Designing a nanobody against a Pedobacter HTH LytTR-type domain-containing protein

Target sequence, possibly a single domain of the protein: MQKIILNNELTLSFEPLGKRVRLVVSTTANELVCRKETIKNLTSFLKLEENHLFKGRLQLNKHGDIIELNIQNKPTALISSKDFEQILNNLQ

Starting nanobody, numbered sequentially and not by an antibody scheme: DVQLVESGGGLVQAGGSLRLSCAASGFTTSRYVLYWGRQAPGKGREWVSGINPDGSTTAYASSVKGRFTISRDNAKNTLYLQMNNLKPEDTALYYCAKPKSYYDDDEGGYLEFYWGQGTQVTVSS

All structures here are predicted, and every verdict on binding is computed from them, not measured.

Step 1. Gain, loss or no change from Y103D/G108P? Result: A large predicted loss. Both binder residues lie in CDR3, where Y103 grazes target N73 and G108 grazes target H52. The variant cannot be placed reliably on the target, and such faint contacts do not explain why. Proline may restrict a loop that needs glycine's flexibility, or the added charge may be unwelcome. The starting sequence remains the working design.

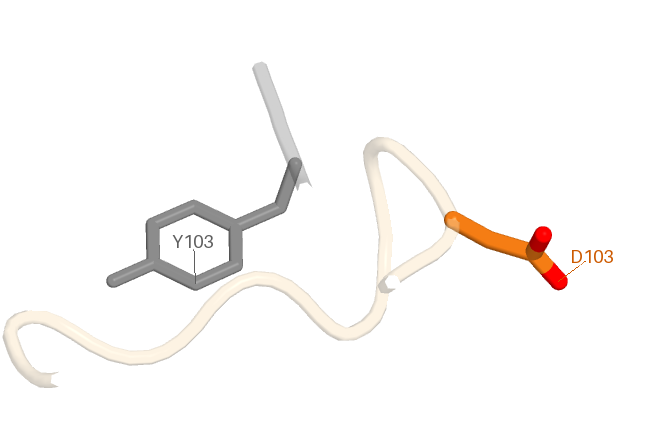
Y103D overlaid on the earlier pose, with the old side chain gray and the new one orange; target residues, blue in other close-ups, are too distant to appear. The close-ups each come from a single predicted structure, whose polar contacts are dashed; only those that persist from model to model count as bonds in the text.

Step 2. True or false: V33K/G50L would cost the binder some of its binding. Result: True, much of the predicted binding is lost. Binder V33 in CDR1 rests against target E68, P75 and L78, while G50 in CDR2 lightly meets target I66 and L78. No dependable pose emerges for the variant. Although lysine could pair with glutamate, its charge may suit the nonpolar neighbors poorly, and leucine may crowd the space that glycine leaves open.

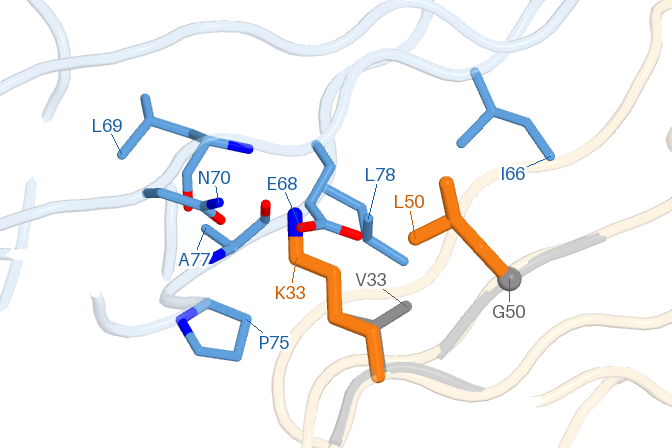
V33K/G50L overlaid on the earlier pose, near target I66, E68, P75 and L78.

Step 3. Should V33H/T57Q go into the affinity-maturation round? Result: No; it is predicted to undermine binding severely. In CDR2, binder T57 touches target L6, N7 and A77 and hydrogen-bonds to the backbone of target L78. The variant's position is too uncertain to assign contacts. Glutamine may be too long to keep that bond, and histidine may be too polar for the patch that binder V33 covers.

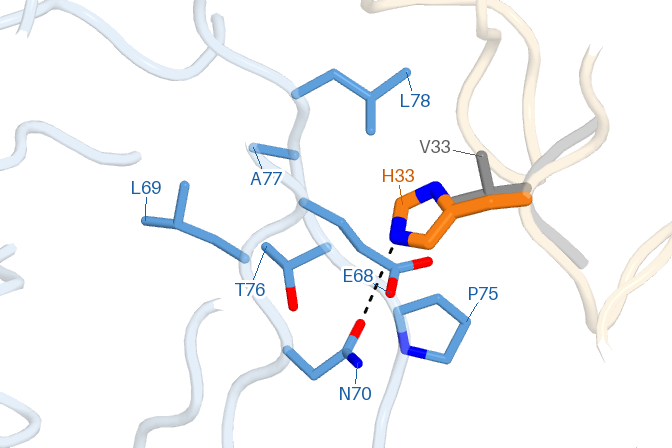
V33H beside target E68, P75, A77 and L78.

Step 4. How does the N52Q/T58R variant stack up against the working design on binding? Result: Far behind it in the prediction. Binder N52 in CDR2 hydrogen-bonds to the backbone of target T76, whereas binder T58 only brushes target L78. The variant yields no trustworthy complex. Glutamine retains the amide but carries it one carbon farther out, which could spoil the bond, though the bulky, charged arginine may also contribute.

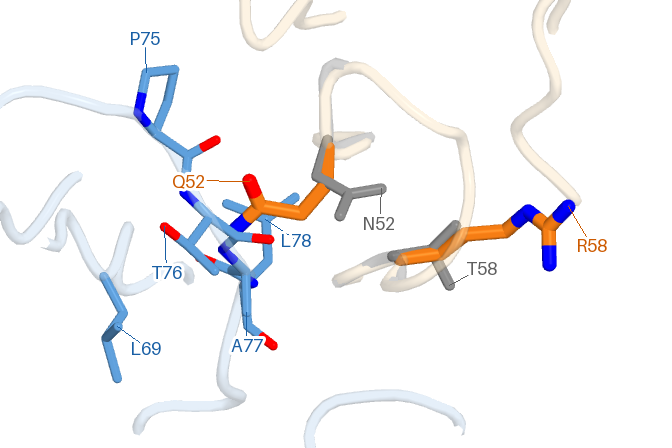
N52Q/T58R overlaid on the earlier pose, near target P75, T76, A77 and L78.

Step 5. Does Y103F/F113M improve binding to the target? Result: No, it makes predicted binding much worse. In CDR3, binder F113 lies against target H63, and binder Y103 has only a glancing contact with target N73. The variant has no reliable placement. Flexible methionine may be a poor substitute for a flat ring beside histidine, but that effect cannot be separated from the loss of the tyrosine hydroxyl.

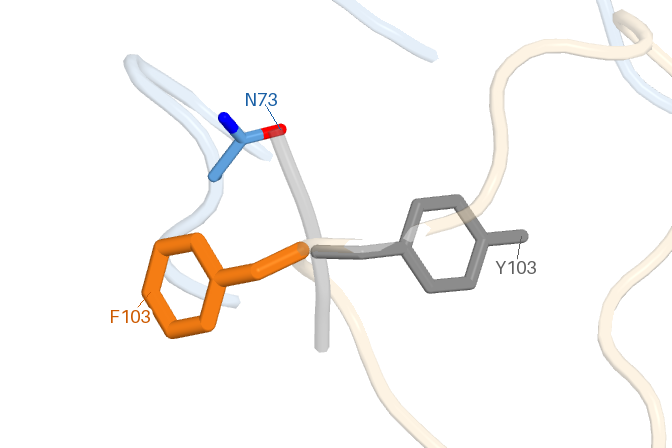
Y103F beside target N73.

Step 6. Gain, loss or no change from V33F/D104Y? Result: A predicted gain. Binder F33 keeps valine's contacts with target E68, P75 and L78 and also reaches A77. In CDR3, D104 has no consistent partner, but Y104 settles against target H52. Binder Y35 also gains packing against target E68. Both new rings plausibly help by covering more target surface, so neither takes sole credit. The pair enters the working design.

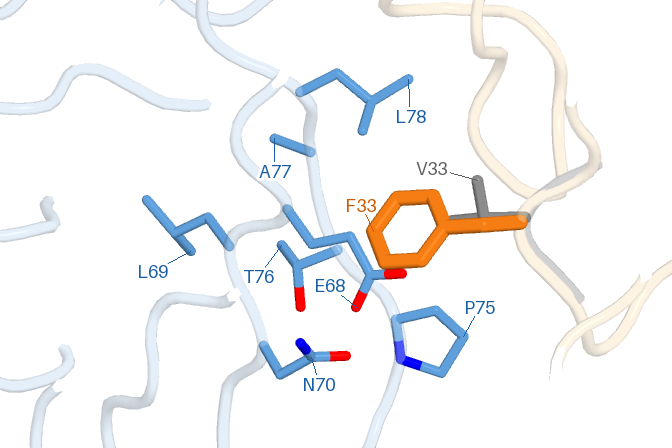
V33F among target E68, P75, T76, A77 and L78.

Step 7. True or false: N52L/P99Y would cost the binder some of its binding. Result: True, and the computed loss is large. Binder L52 touches target T76, A77 and L78 but cannot make asparagine's hydrogen bond to the T76 backbone. In CDR3, P99 scarcely reaches target E68, whereas Y99 packs and hydrogen-bonds with target H63 and E68. Elsewhere, binder Y103 gains target N73, but binder F33, S56 and T57 lose their respective contacts with target A77, N7 and L6. The added contacts apparently fail to repay the disturbance around CDR2.

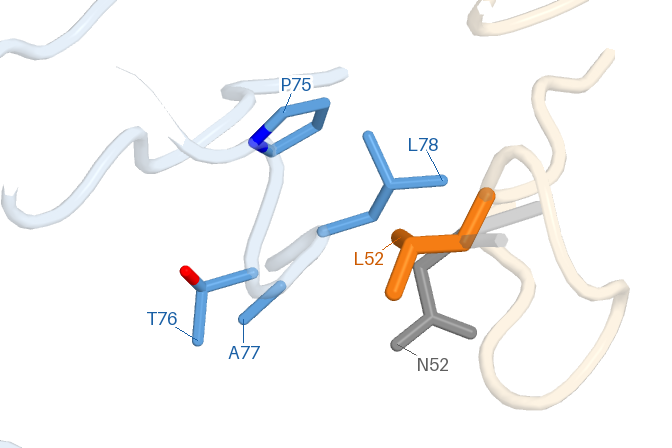
N52L beside target P75, T76, A77 and L78.

Step 8. Should N52Y/D106E go into the affinity-maturation round? Result: No; binding is expected to suffer badly. Binder D106 in CDR3 has no lasting target contact, and glutamate preserves its charge. Suspicion therefore falls more on binder position 52, where a large ring replaces the small amide bonded to the backbone of target T76. With no credible pose for the variant, this remains an inference.

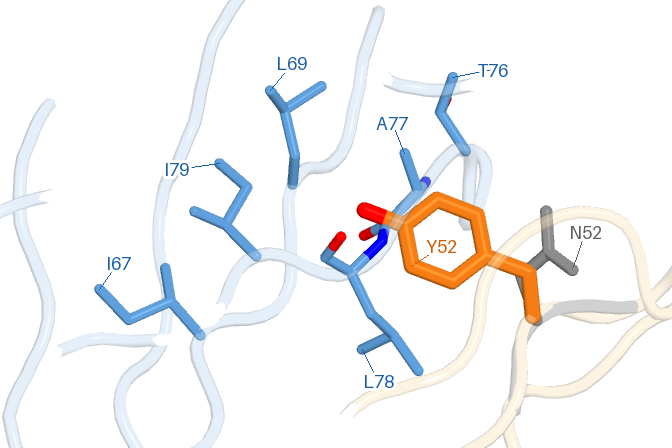
N52Y overlaid on the earlier pose, near target L69, T76, A77 and L78.

Step 9. How does the T57S/Y102D variant stack up against the working design on binding? Result: Ahead of it, as modelled. Binder S57 keeps the contact with target A77 and the hydrogen bond to the L78 backbone, while giving up threonine's packing on L6 and N7. In CDR3, D102 loses tyrosine's contact with target P75. Binder A59 picks up target I79, and binder S56 loses its bond to target N7. Since contacts mostly disappear, they do not readily explain the gain; perhaps the smaller serine lets CDR2 settle better. Both changes are carried forward.

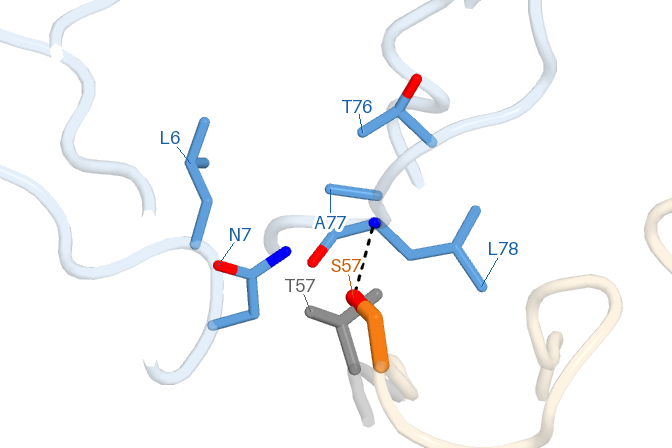
T57S beside target L6, N7, A77 and L78.

Step 10. Does Y35H/P53V improve binding to the target? Result: No, computed binding is far worse. Binder Y35 in CDR1 lies against target H63 and I66 and hydrogen-bonds to E68, while P53 in CDR2 meets target P75. The variant cannot be positioned with confidence. Histidine may be too short to reach the glutamate, and replacing proline may loosen the CDR2 turn.

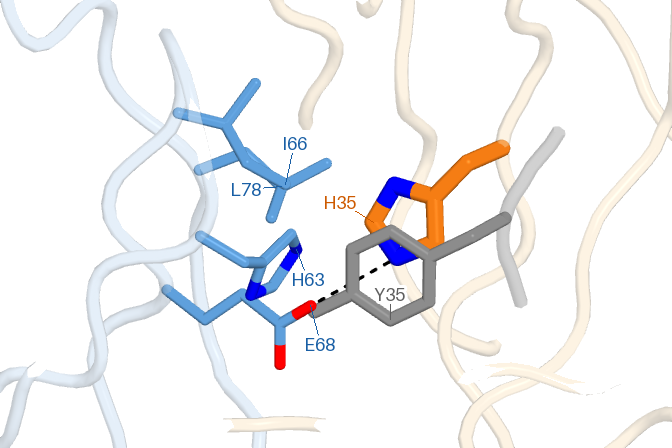
Y35H among target H63, I66, E68 and L78.

Step 11. Gain, loss or no change from S57Q/Y103D? Result: A heavy loss of predicted binding. Binder S57 touches target A77 and bonds to the backbone of target L78, while binder Y103 now has no steady partner. No convincing complex is obtained. Each change has already appeared in a losing pair, so either a long side chain at 57 or an acid at 103 could be responsible.

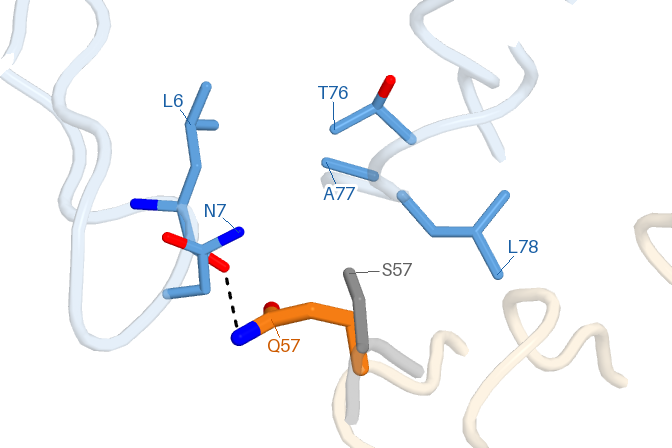
S57Q beside target L6, N7, A77 and L78.

Step 12. True or false: S57F/F113L would cost the binder some of its binding. Result: True, modelled binding falls sharply. Phenylalanine removes the small hydroxyl side chain at binder position 57, which sits by target A77 and L78, and leucine removes the binder ring that meets target H63. The variant's placement is unresolved. Crowding against the target backbone and loss of aromatic packing are both plausible causes.

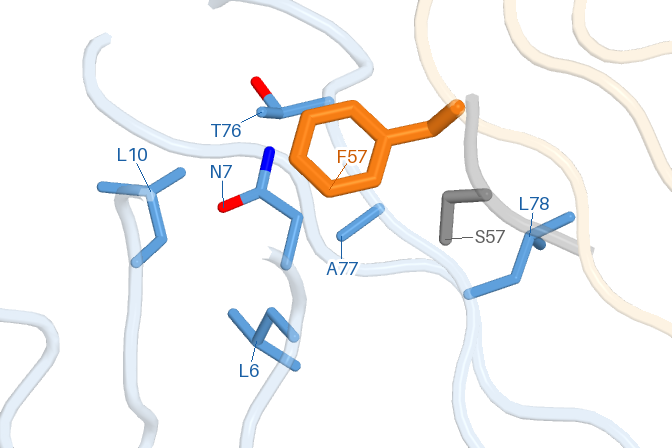
S57F near target L6, N7, L10, A77 and L78.

Step 13. Should T58V/A59L go into the affinity-maturation round? Result: No; it seems to weaken predicted binding. In CDR2, V58 skims target L78 much as threonine does. Binder L59 keeps alanine's contacts with target I66, L78 and I79 and adds S80. However, binder framework residue S62 loses its hydrogen bonds to target D65, and binder Y104 loses the contact it now makes with target N70. The larger leucine may prop this edge of the interface apart.

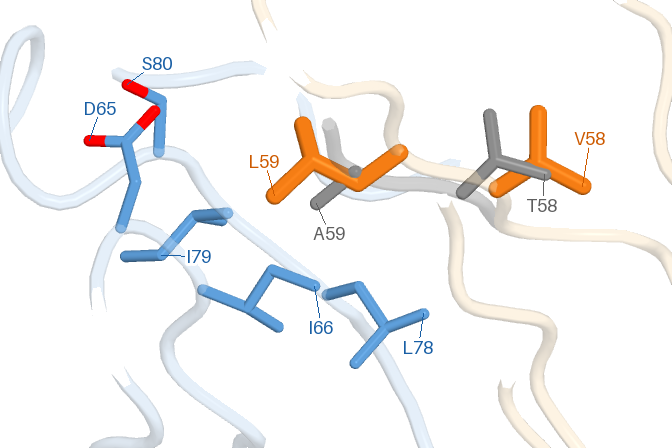
T58V/A59L beside target D65, I66, L78, I79 and S80.

Step 14. How does the G50I/Y104L variant stack up against the working design on binding? Result: It is predicted to fall far behind. Binder I50 presses on target H63, I66 and L78, where glycine makes little contact. Binder L104 holds neither of tyrosine's current partners, target N70 and P75. The pose shifts, separating binder W47 from packing on target E50, and binder A59 from target L78 and I79. Isoleucine may act as a wedge, although losing the ring at 104 could matter too.

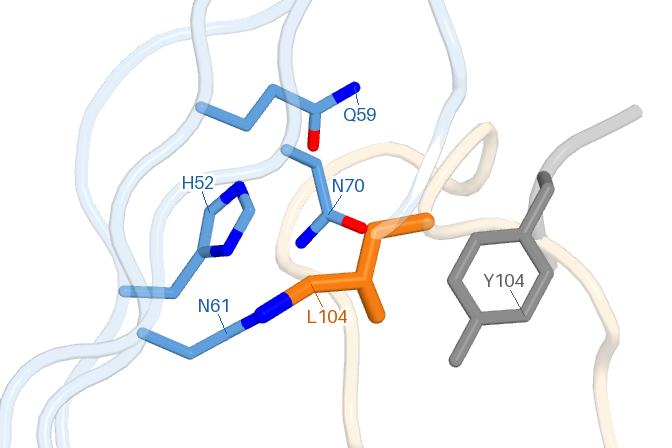
Y104L near target H52, Q59, N61 and N70, with the old binder overlaid on the new pose.

Step 15. Does G50L/E107D improve binding to the target? Result: No, expected binding is much poorer. Binder E107 in CDR3 has no persistent contact, and aspartate keeps its charge. Binder G50 sits just within reach of target I66 and L78. The variant gives no reliable pose, but another large loss with bulk at binder position 50 suggests that glycine helps by allowing a close approach.

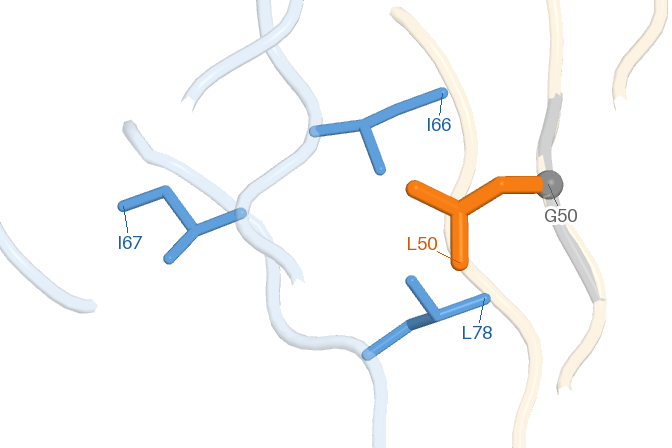
G50L overlaid on the earlier pose, near target I66, I67 and L78.

Step 16. Gain, loss or no change from D102Y/E107P? Result: A gain in computed binding. Restoring binder Y102 recovers the packing on target P75 that aspartate lacks. Binder P107, like the glutamate before it, has no steady partner, but may stiffen CDR3. Binder S57 gains a hydrogen bond to the backbone of target L6, and binder Y110 and L111 gain target N51 and E50 respectively, while binder W47 stops packing on E50. The gain in step 9 may thus have come despite Y102D, though no variant isolates it. Both changes join the working design.

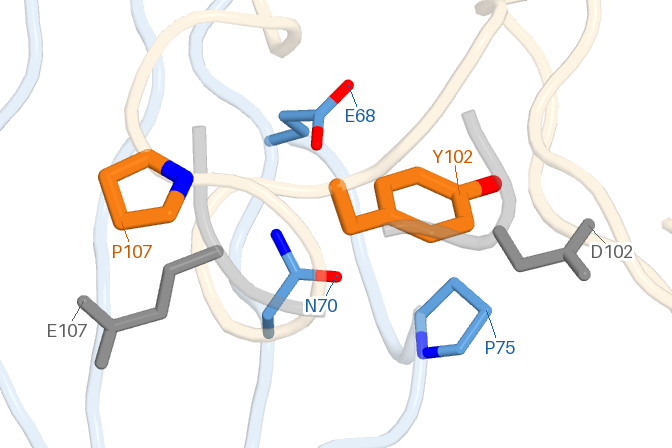
D102Y/E107P with target E68, N70 and P75, the old binder overlaid on the new pose.

Step 17. True or false: Y110T/L111N would cost the binder some of its binding. Result: False; predicted binding stays about the same. In CDR3, Y110 lies against target N51, H52 and N61, and L111 against target E50. Their small polar replacements only skim this region, while binder Y103 gains a contact with target K55. Either the lost packing contributes little or the new contact compensates. The working design stays as it is.

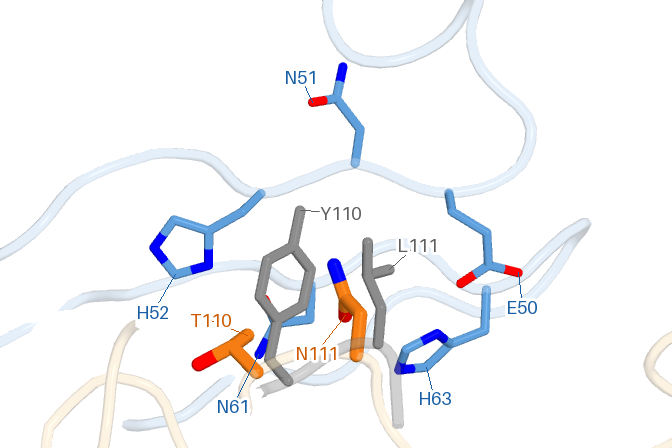
Y110T/L111N near target E50, N51, H52, N61 and H63.

Step 18. Should P53D/T58V go into the affinity-maturation round? Result: No; it is predicted to reduce binding. Binder P53 rests on target P75, whereas D53 merely grazes target K74. Binder V58 keeps only a faint contact with target L78. Farther away, binder Y110 loses target N61 and binder L111 loses target E50. A nearby opposite charge seems a poor exchange for proline's shape and packing, but T58V also appears in the losing pair of step 13 and may share the blame.

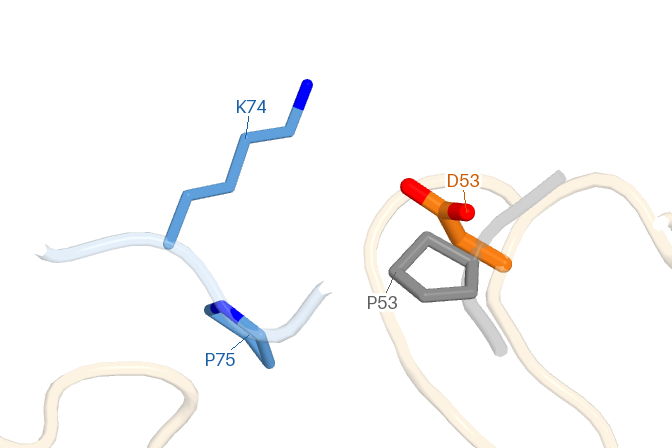
P53D beside target K74 and P75.

The best design overall is the working design from step 16. It carries V33F/T57S/D104Y/E107P and is predicted to bind far better than the start, with a confidently modelled interface.

Final sequence: DVQLVESGGGLVQAGGSLRLSCAASGFTTSRYFLYWGRQAPGKGREWVSGINPDGSSTAYASSVKGRFTISRDNAKNTLYLQMNNLKPEDTALYYCAKPKSYYYDDPGGYLEFYWGQGTQVTVSS

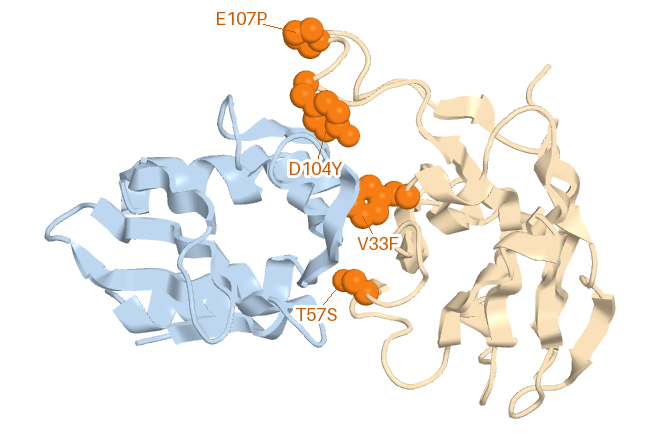
The final complex, with the target pale blue, the binder pale orange and the side chains that differ from the start as orange spheres.

The predictions favor a binder that covers the target strand from P75 to I79 with nonpolar surface while hydrogen-bonding to its backbone. On the binder, that means phenylalanine at 33, proline at 53 and tyrosine at 102 around target P75, with another tyrosine at 104 beside target N70. The backbone bonds come from short polar residues: binder N52 to target T76, and binder S57 to target L6 and L78. Small residues at binder positions 50 and 59 appear to let the surfaces close.

Alongside that strand, the favored design surrounds target H63 with the binder's aromatic Y35, W47 and F113, and keeps hydrogen bonds from binder Y35, W47 and S62 to target E68, E50 and D65 respectively. Proline is accommodated at binder position 107, and 110 and 111 tolerate smaller polar residues.

The predictions disfavor bulk at binder positions 50, 57 and 59, lysine or histidine at 33, and replacement of Y35, N52, P53 or F113. Because the changes come in pairs, these preferences are inferences, but they suggest avoiding any new contact that comes at the expense of the existing hydrogen bonds and close fit around CDR2.